The site considered here, on a HigB family toxin of a type II toxin-antitoxin system from Poribacteria bacterium, posed a problem of mixed chemistry. Its helices, strands and loops placed nonpolar side chains, which favor burial, beside charged ones, which are costly to remove from water unless given a partner. An 81-residue minibinder had to accommodate both. All structures and effects on binding described here came from a computational model, and none was measured.

Target sequence: MRIDRENELAKFAERHPNTRASLNHWAQLMREGSFKSIIELREAFGRVAPVKVRPKRFNRDSITLTVFNISGNDARLIAVVHYAKQVVIIDQVLTHDEYDTGNWRK

Starting binder sequence: NSLDGLSLLDVPFLAADILDEIEKNAKNPEEIVSKIREKLRYFKERARRSSGKERRKYALLYEVFQVFLEEYEKKAARRRQ

Modelled complex:
Amino acid sequence: MRIDRENELAKFAERHPNTRASLNHWAQLMREGSFKSIIELREAFGRVAPVKVRPKRFNRDSITLTVFNISGNDARLIAVVHYAKQVVIIDQVLTHDEYDTGNWRK
Amino acid sequence: NSLDGLSLLDVPFLAADILDEIEKNAKNPEEIVSKIREKLRYFKERARRSSGKERRKYALLYEVFQVFLEEYEKKAARRRQ
Repeated sequence: MRIDRENELAKFAERHPNTRASLNHWAQLMREGSFKSIIELREAFGRVAPVKVRPKRFNRDSITLTVFNISGNDARLIAVVHYAKQVVIIDQVLTHDEYDTGNWRK
Repeated sequence: NSLDGLSLLDVPFLAADILDEIEKNAKNPEEIVSKIREKLRYFKERARRSSGKERRKYALLYEVFQVFLEEYEKKAARRRQ
């Protein structure tokens, strides 16, 4: 799949160097693979979960974010996955504490 | 108990673990869908009987399992074409 906003991985890894190898591995698997659903993502990446979010403003339709657990609990990678287009858009990479605030859902 | 100590936003990963168990123990794809539907009924009922943080956790389990159901139903439809 093609990765959009991939520089977010390097930015996070600069602040959290212990996550660099796991983030690079994630990017390699994502580039080399062709995933048709979250079922296939879970087979390849292990701990992956969908989260529906409902924008509060103009768009009432829910969107599904895909959250990857990276490097044990050291990072959460939040992405929008377009299976038909084979594109992954990285929304944010967060620490577990940042993830728990829930601000990424807004 | 089972949800105590778990942060609300780690609940989706619990849902993924529950689905892993269903997939490992199911004999065929129809049983997977049936077990997902059983979990959906359970989570909905537990959310209705709960309040506060517990209610929100069961509501989130329900939402995640709806996504899992949708994907398995799409997979089943593709196999018929």

In the starting complex, the binder's first helix ran from the target's Tyr99 and Asp100, past a strand surface bordered by arginines, to the target's Arg42. Its third helix lay against the target's Pro50 and Ile39. A script chose the replacements, and each variant was built from and compared with the working design, meaning the highest-ranked sequence at that point.

The replacement Leu14→Met, in the binder's first helix, seemed in the model to hurt binding. Leucine had only grazed the target's Arg47, and methionine made no lasting contact. Nearby, the binder's Leu9 lost its packing on the target's Trp104, and the binder's Asp10 its hydrogen bond to the target's His96. The cost may therefore have been indirect, and leucine was retained.

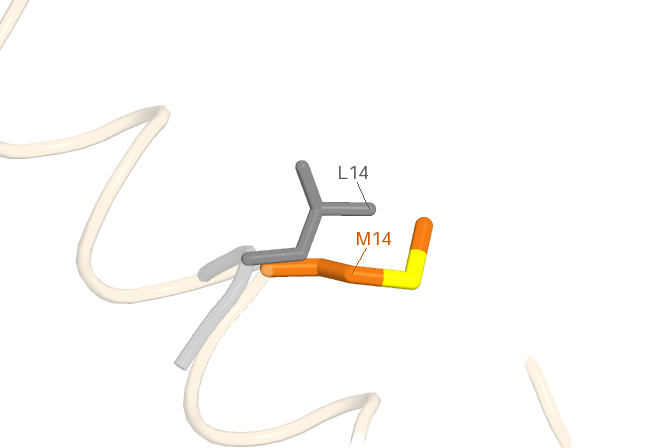
Leu14→Met is shown with no target residue near enough to draw; in all close-ups the old side chain is gray, the new one orange and target residues blue. Each close-up shows one of several predicted models, with close polar atoms joined by dashes; some don't hold up in repeat predictions, and the text doesn't count them.

Benchmarked against the working design, the Leu19→Phe variant ranked far lower for predicted binding. Leucine, in the first helix, had packed against the target's Arg42, but with phenylalanine the model could not place the binder reliably. A rigid ring may have been too bulky here, although no dependable structure was available to confirm this. The variant was discarded.

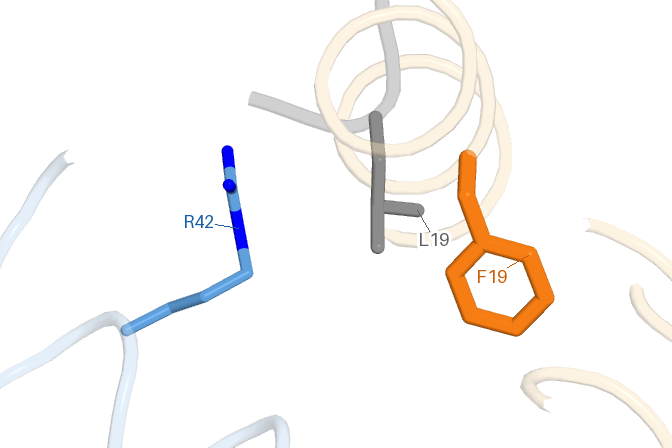
Leu19→Phe is shown beside the target's Arg42.

The predicted affinity of the Glu71→Ala variant probably rose above that of the working design. Glutamate, in the third helix, had lain against the target's Ser37 and Ile39 without a charged partner, whereas alanine touched Ile39 alone. Removing a carboxylate from a nonpolar contact plausibly lowered the cost of shedding water. The gain came even though the binder's Leu9 lost contact with the target's Trp104 and Arg105, and the hydrogen bond to the target's His96 disappeared. Ala71 entered the working design.

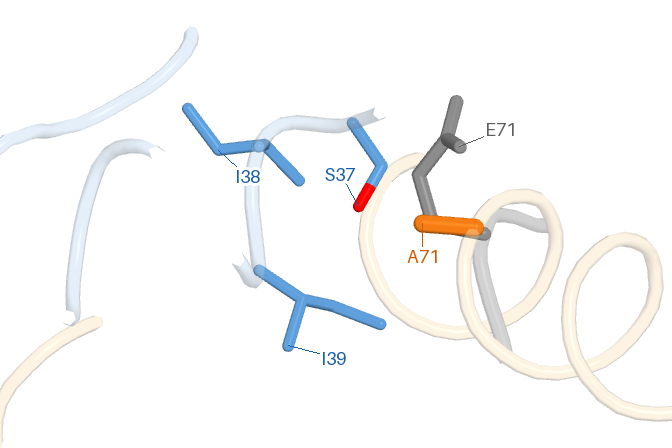
Glu71→Ala is shown with the target's Ser37, Ile38 and Ile39.

Asp10→Glu, in the first helix, seemed to matter little for predicted binding. In the working design as it then stood, aspartate lay near the like charge of the target's Asp100 and no longer formed its original salt bridge with the target's Arg76. The longer glutamate reached Arg76, and the binder's Leu9 regained the target's Arg105, but the acid remained close to Asp100. These added contacts brought no clear advantage, and aspartate stayed.

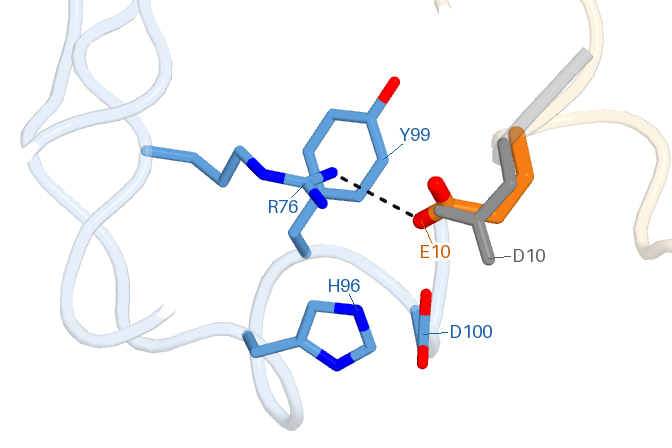
Asp10→Glu is shown with the target's Arg76, His96, Tyr99 and Asp100.

Set against the working design, the Phe68→Tyr variant ranked lower for computed binding and was not kept. Both rings packed from the third helix onto the target's Ile38 and Pro50, so the contacts did not explain the difference. One possibility was that the added hydroxyl entered nonpolar surroundings without finding a hydrogen-bond partner.

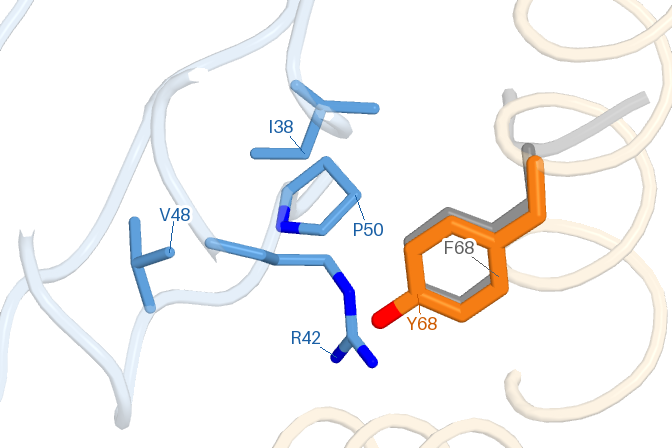
Phe68→Tyr is shown with the target's Ile38, Arg42, Val48 and Pro50.

With Val67→Tyr in the binder's third helix, the expected affinity probably exceeded that of the working design. Valine had touched the target's Pro50 and Lys52. Tyrosine kept Pro50, gave up Lys52 and extended to the target's Ile38 and Thr64. Its broad ring appeared to bridge helix and strand surfaces that the short valine could not span, and Tyr67 was carried forward.

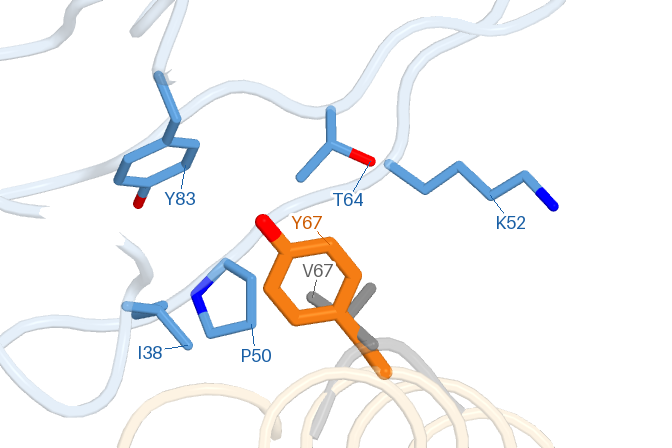
Val67→Tyr in the binder is shown with the target's Ile38, Pro50, Lys52, Thr64 and Tyr83.

Pro12→Met appeared, in the prediction, to damage binding severely. Proline had rested on the target's Val51 from near the start of the first helix, while the methionine variant yielded no trustworthy arrangement of the complex. Proline is compact and restricts the backbone, so either its fit or its shaping of the helix may have been needed. It remained in place.

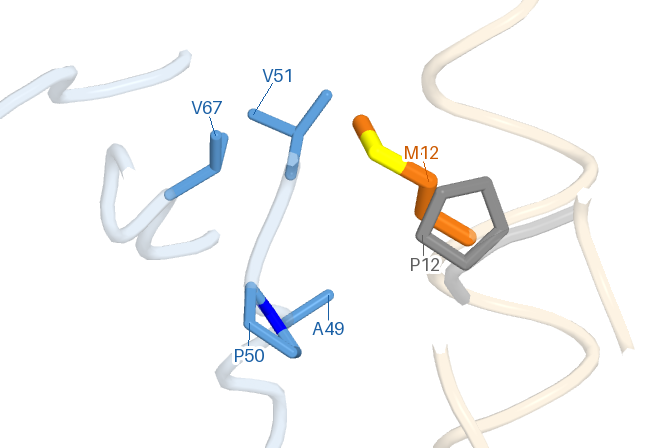
Pro12→Met is shown with the target's Ala49, Pro50, Val51 and Val67.

The variant combining Tyr67→His and Lys75→Leu, both in the third helix, ranked far below the working design for predicted binding and was rejected. Histidine preserved contact with the target's Pro50 and Thr64 but no longer reached Ile38. At binder position 75, leucine brushed the target's Ile39 as lightly as lysine had. The smaller, more polar ring was the likelier cause, but the two replacements were not tested separately.

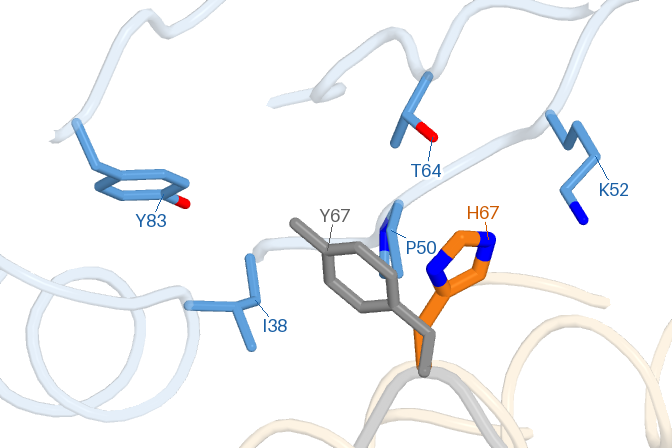
Tyr67→His is shown with the target's Ile38, Pro50, Lys52, Thr64 and Tyr83.

The modelled affinity of the Gln66→Glu variant probably stayed level with that of the working design. Although this position belonged to the third helix, neither side chain made sustained contact with the target. The added negative charge presumably had nothing to act on, and glutamine was kept.

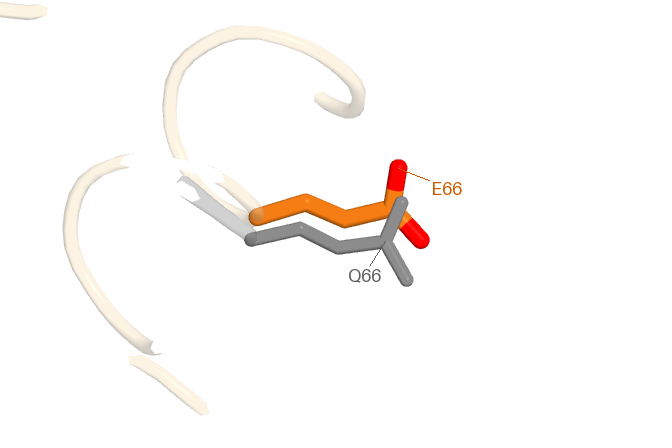
Gln66→Glu is shown with no target residue within drawing range.

Together, Phe13→Ile and Tyr72→Phe seemed to weaken predicted binding greatly. From the first helix, Phe13 had packed against the target's Arg47, Val48, Ala49, Val67, Asn69 and Arg76, whereas isoleucine only skimmed Arg47 and Ala49. At position 72 in the third helix, either ring lay on the target's Ile39, and elsewhere the binder's Leu9 picked up the target's Arg105. The contacts pointed to the vacated Phe13 site, though the pairing prevented a firm assignment. Neither replacement was adopted.

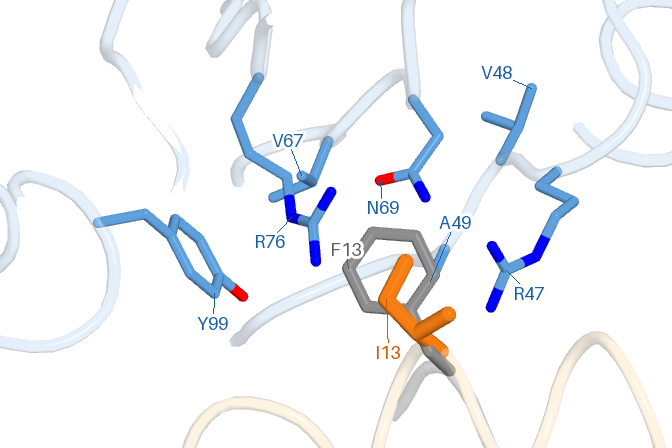
Phe13→Ile is shown with the target's Arg47, Val48, Ala49, Val67, Asn69, Arg76 and Tyr99.

In comparison with the working design, the variant carrying Glu23→His and Lys75→Arg ranked lower for computed binding. Glu23, in the first helix, had formed a salt bridge with the target's Arg42; histidine lost it and scarcely met the target's Ile39. Arginine at binder position 75 made only glancing contact with the target's Ile39, Glu40 and Glu43. The binder's Phe13 also lost its packing on the target's Arg76, as did Leu19 on Arg42. The missing charge pair was a plausible, though unisolated, cause, and the variant was dropped.

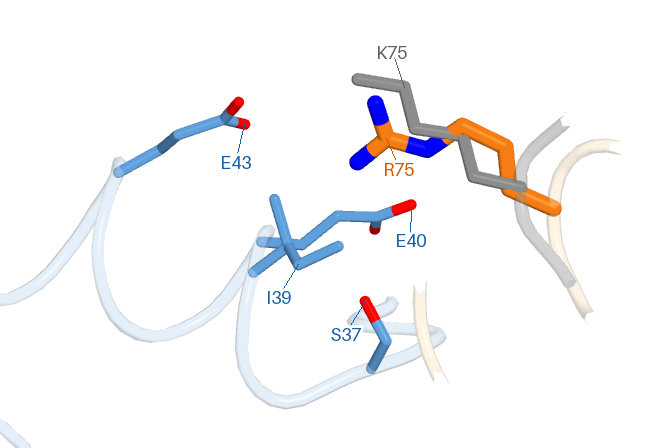
Lys75→Arg is shown with the target's Ser37, Ile39, Glu40 and Glu43.

The predicted affinity of the Phe13→Arg variant probably sank far below that of the working design. Arginine still packed on the target's Arg47 and hydrogen-bonded to its Asn73, but it abandoned the rest of the ring's contacts and brought a positive charge close to the target's Arg47 and Arg76. Lost packing and repulsion likely acted together. As with isoleucine, the side chain failed to cover the surface occupied by phenylalanine, which was retained.

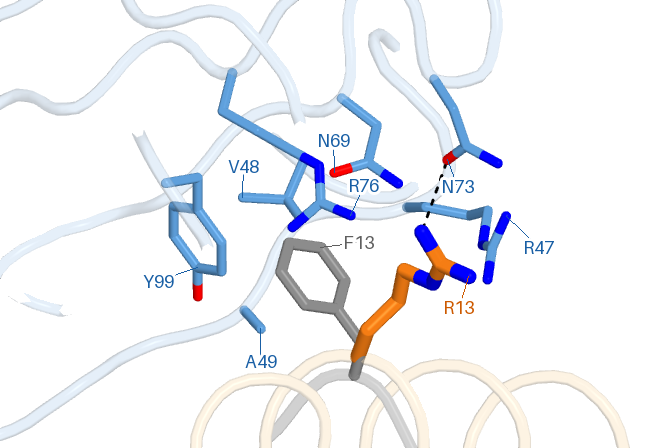
Phe13→Arg is shown with the target's Arg47, Val48, Ala49, Asn69, Asn73, Arg76 and Tyr99.

Leu9→Asn, at the start of the first helix, seemed in the model to help binding. Leucine had packed on the target's Tyr99, Asp100 and Gly102, with a backbone hydrogen bond to Tyr99. Asparagine kept both interactions with Tyr99 and added hydrogen bonds to the backbone of Asp100 and to the target's Arg105. A small amide apparently suited this polar edge better than a hydrocarbon did, and Asn9 joined the working design.

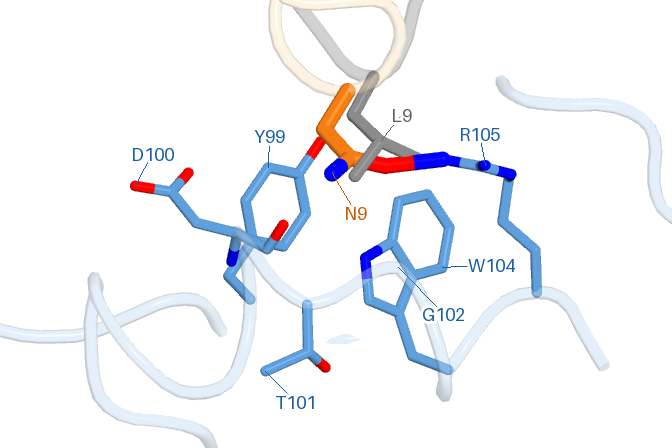
Leu9→Asn is shown with the target's Tyr99, Asp100, Thr101, Gly102, Trp104 and Arg105.

Benchmarked against the working design, the variant pairing Asp10→Glu with Asp20→Thr ranked higher for predicted binding. Glutamate again reached the target's Arg76 while remaining near Asp100. Farther along the first helix, threonine exchanged the aspartate's salt bridge with the target's Arg42 for a hydrogen bond. A neutral partner may have sufficed because the binder's Glu23 also paired with that arginine. Asp10→Glu alone had made little difference, but in an earlier background, so neither replacement could be credited individually. Both were carried forward.

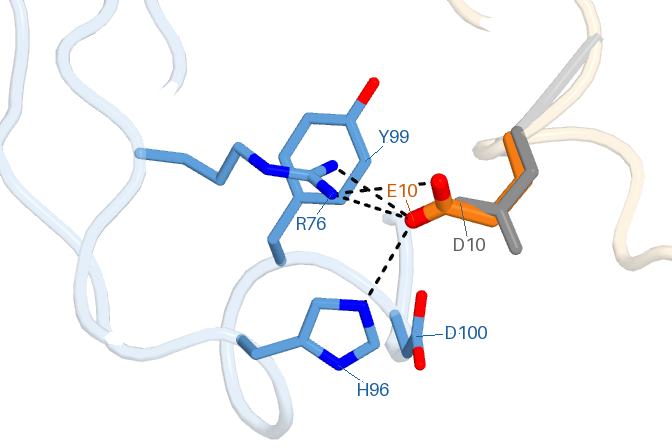
Asp10→Glu, as made alongside Asp20→Thr, is shown with the target's Arg76, His96, Tyr99 and Asp100.

For the Glu63→Asp variant, the expected affinity probably remained about that of the working design. Glutamate, in the third helix, had packed on the target's Lys52 and formed a salt bridge with its Arg54. The shorter aspartate held neither, and the binder's Phe13 lost contact with the target's Val48. The charge pair may have contributed little because water competed for both partners. Glutamate stayed.

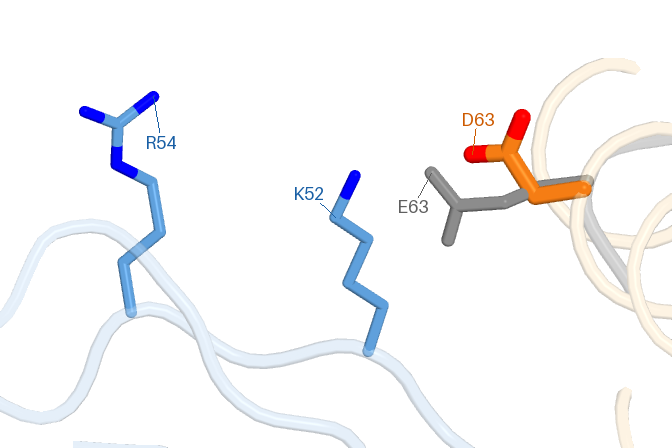
Glu63→Asp is shown with the target's Lys52 and Arg54.

Phe68→Leu appeared to reduce computed binding and was set aside. Leucine still touched the target's Pro50 but fell short of Ile38, while the binder's Phe13 gained the target's Tyr99 and lost Val48. Taken with the tyrosine variant, this suggested that position 68 needed both the reach of a ring and a wholly nonpolar side chain.

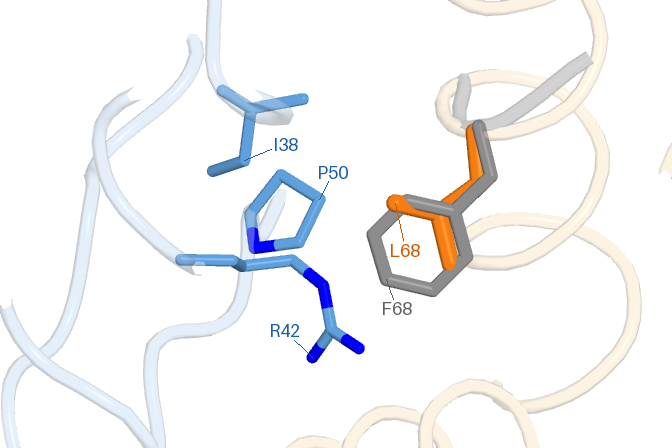
Phe68→Leu is shown with the target's Ile38, Arg42 and Pro50.

Relative to the working design, the Arg49→Ala variant ranked about equally for predicted binding. This residue lay in the binder's second helix and had no persistent contact with the target in either form, which was consistent with the lack of effect. Arginine was left in place.

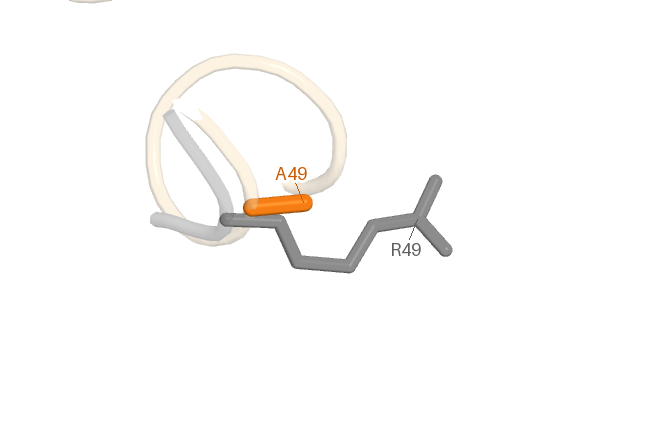
Arg49→Ala in the binder is shown with no target residue close enough to appear.

The computed affinity of the Ala26→Ser variant probably matched that of the working design, or nearly so. The position sat in a binder loop, where neither residue engaged the target steadily and a small hydroxyl was presumably easy to accommodate. The replacement was not taken up.

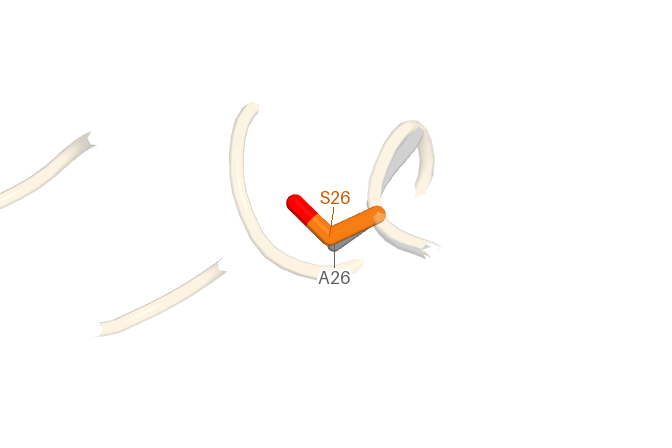
Ala26→Ser is shown with no target residue near enough to include.

Glu23→Asp combined with Ala71→Gly seemed, in the model, to hurt binding badly. Aspartate lost the salt bridge to the target's Arg42 and lay instead against the nonpolar Ile39, while glycine gave up alanine's contact with that isoleucine. The binder's Ala16 gained packing on Arg42 and its Asp17 a salt bridge to it, but Leu19 lost that residue and Phe13 lost the target's Arg76. The shorter acid may have unsettled the interface, and glycine may have destabilized the third helix; their shares could not be separated. Both were rejected.

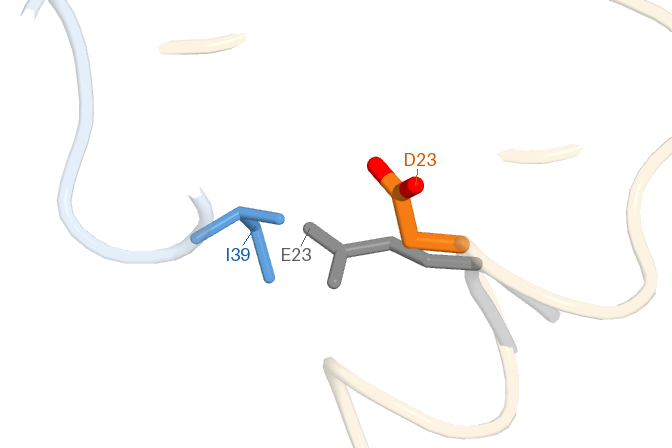
Glu23→Asp is shown with the target's Ile39, with the old binder superposed on the new pose.

The best design overall therefore carried Leu9→Asn, Asp10→Glu, Asp20→Thr, Val67→Tyr and Glu71→Ala. It ranked far above the starting binder for predicted binding, and its interface was modelled with confidence. In this complex the binder's Asn9 kept its hydrogen bonds to the target's Tyr99 and Asp100, though not the one to Arg105.

Final binder sequence: NSLDGLSLNEVPFLAADILTEIEKNAKNPEEIVSKIREKLRYFKERARRSSGKERRKYALLYEVFQYFLEAYEKKAARRRQ

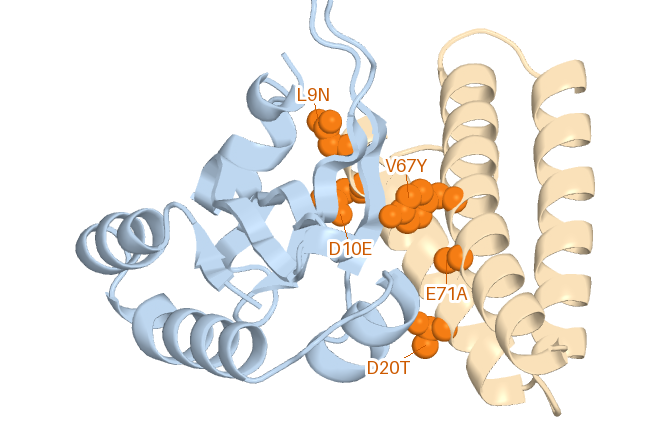
The whole final complex is shown with the target in pale blue, the binder in pale orange and the side chains that differ from the start as orange spheres.

Taken together, the predictions favored an interface built on aromatic packing from two helices. In the binder's first helix, they favored phenylalanine at position 13, between the target's Arg47 and Arg76, with proline at 12 against the target's Val51 and leucine at 19 against its Arg42. In the third helix, they favored tyrosine at 67 and phenylalanine at 68 over the target's Ile38 and Pro50, and a small nonpolar alanine at 71 against Ile39. Around this packing, the preferred polar groups were an amide at binder position 9 for the target's Tyr99 and Asp100 and, on evidence from paired replacements only, glutamate at 10 for its Arg76, with threonine at 20 and glutamate at 23 for its Arg42. Binder positions 26, 49, 63 and 66 tolerated the replacements tried. The predictions argued against a positive charge at 13, larger side chains at 12 or 19, methionine at 14, a hydroxyl or a shorter side chain at 68, and an unpaired acid against the target's Ile39.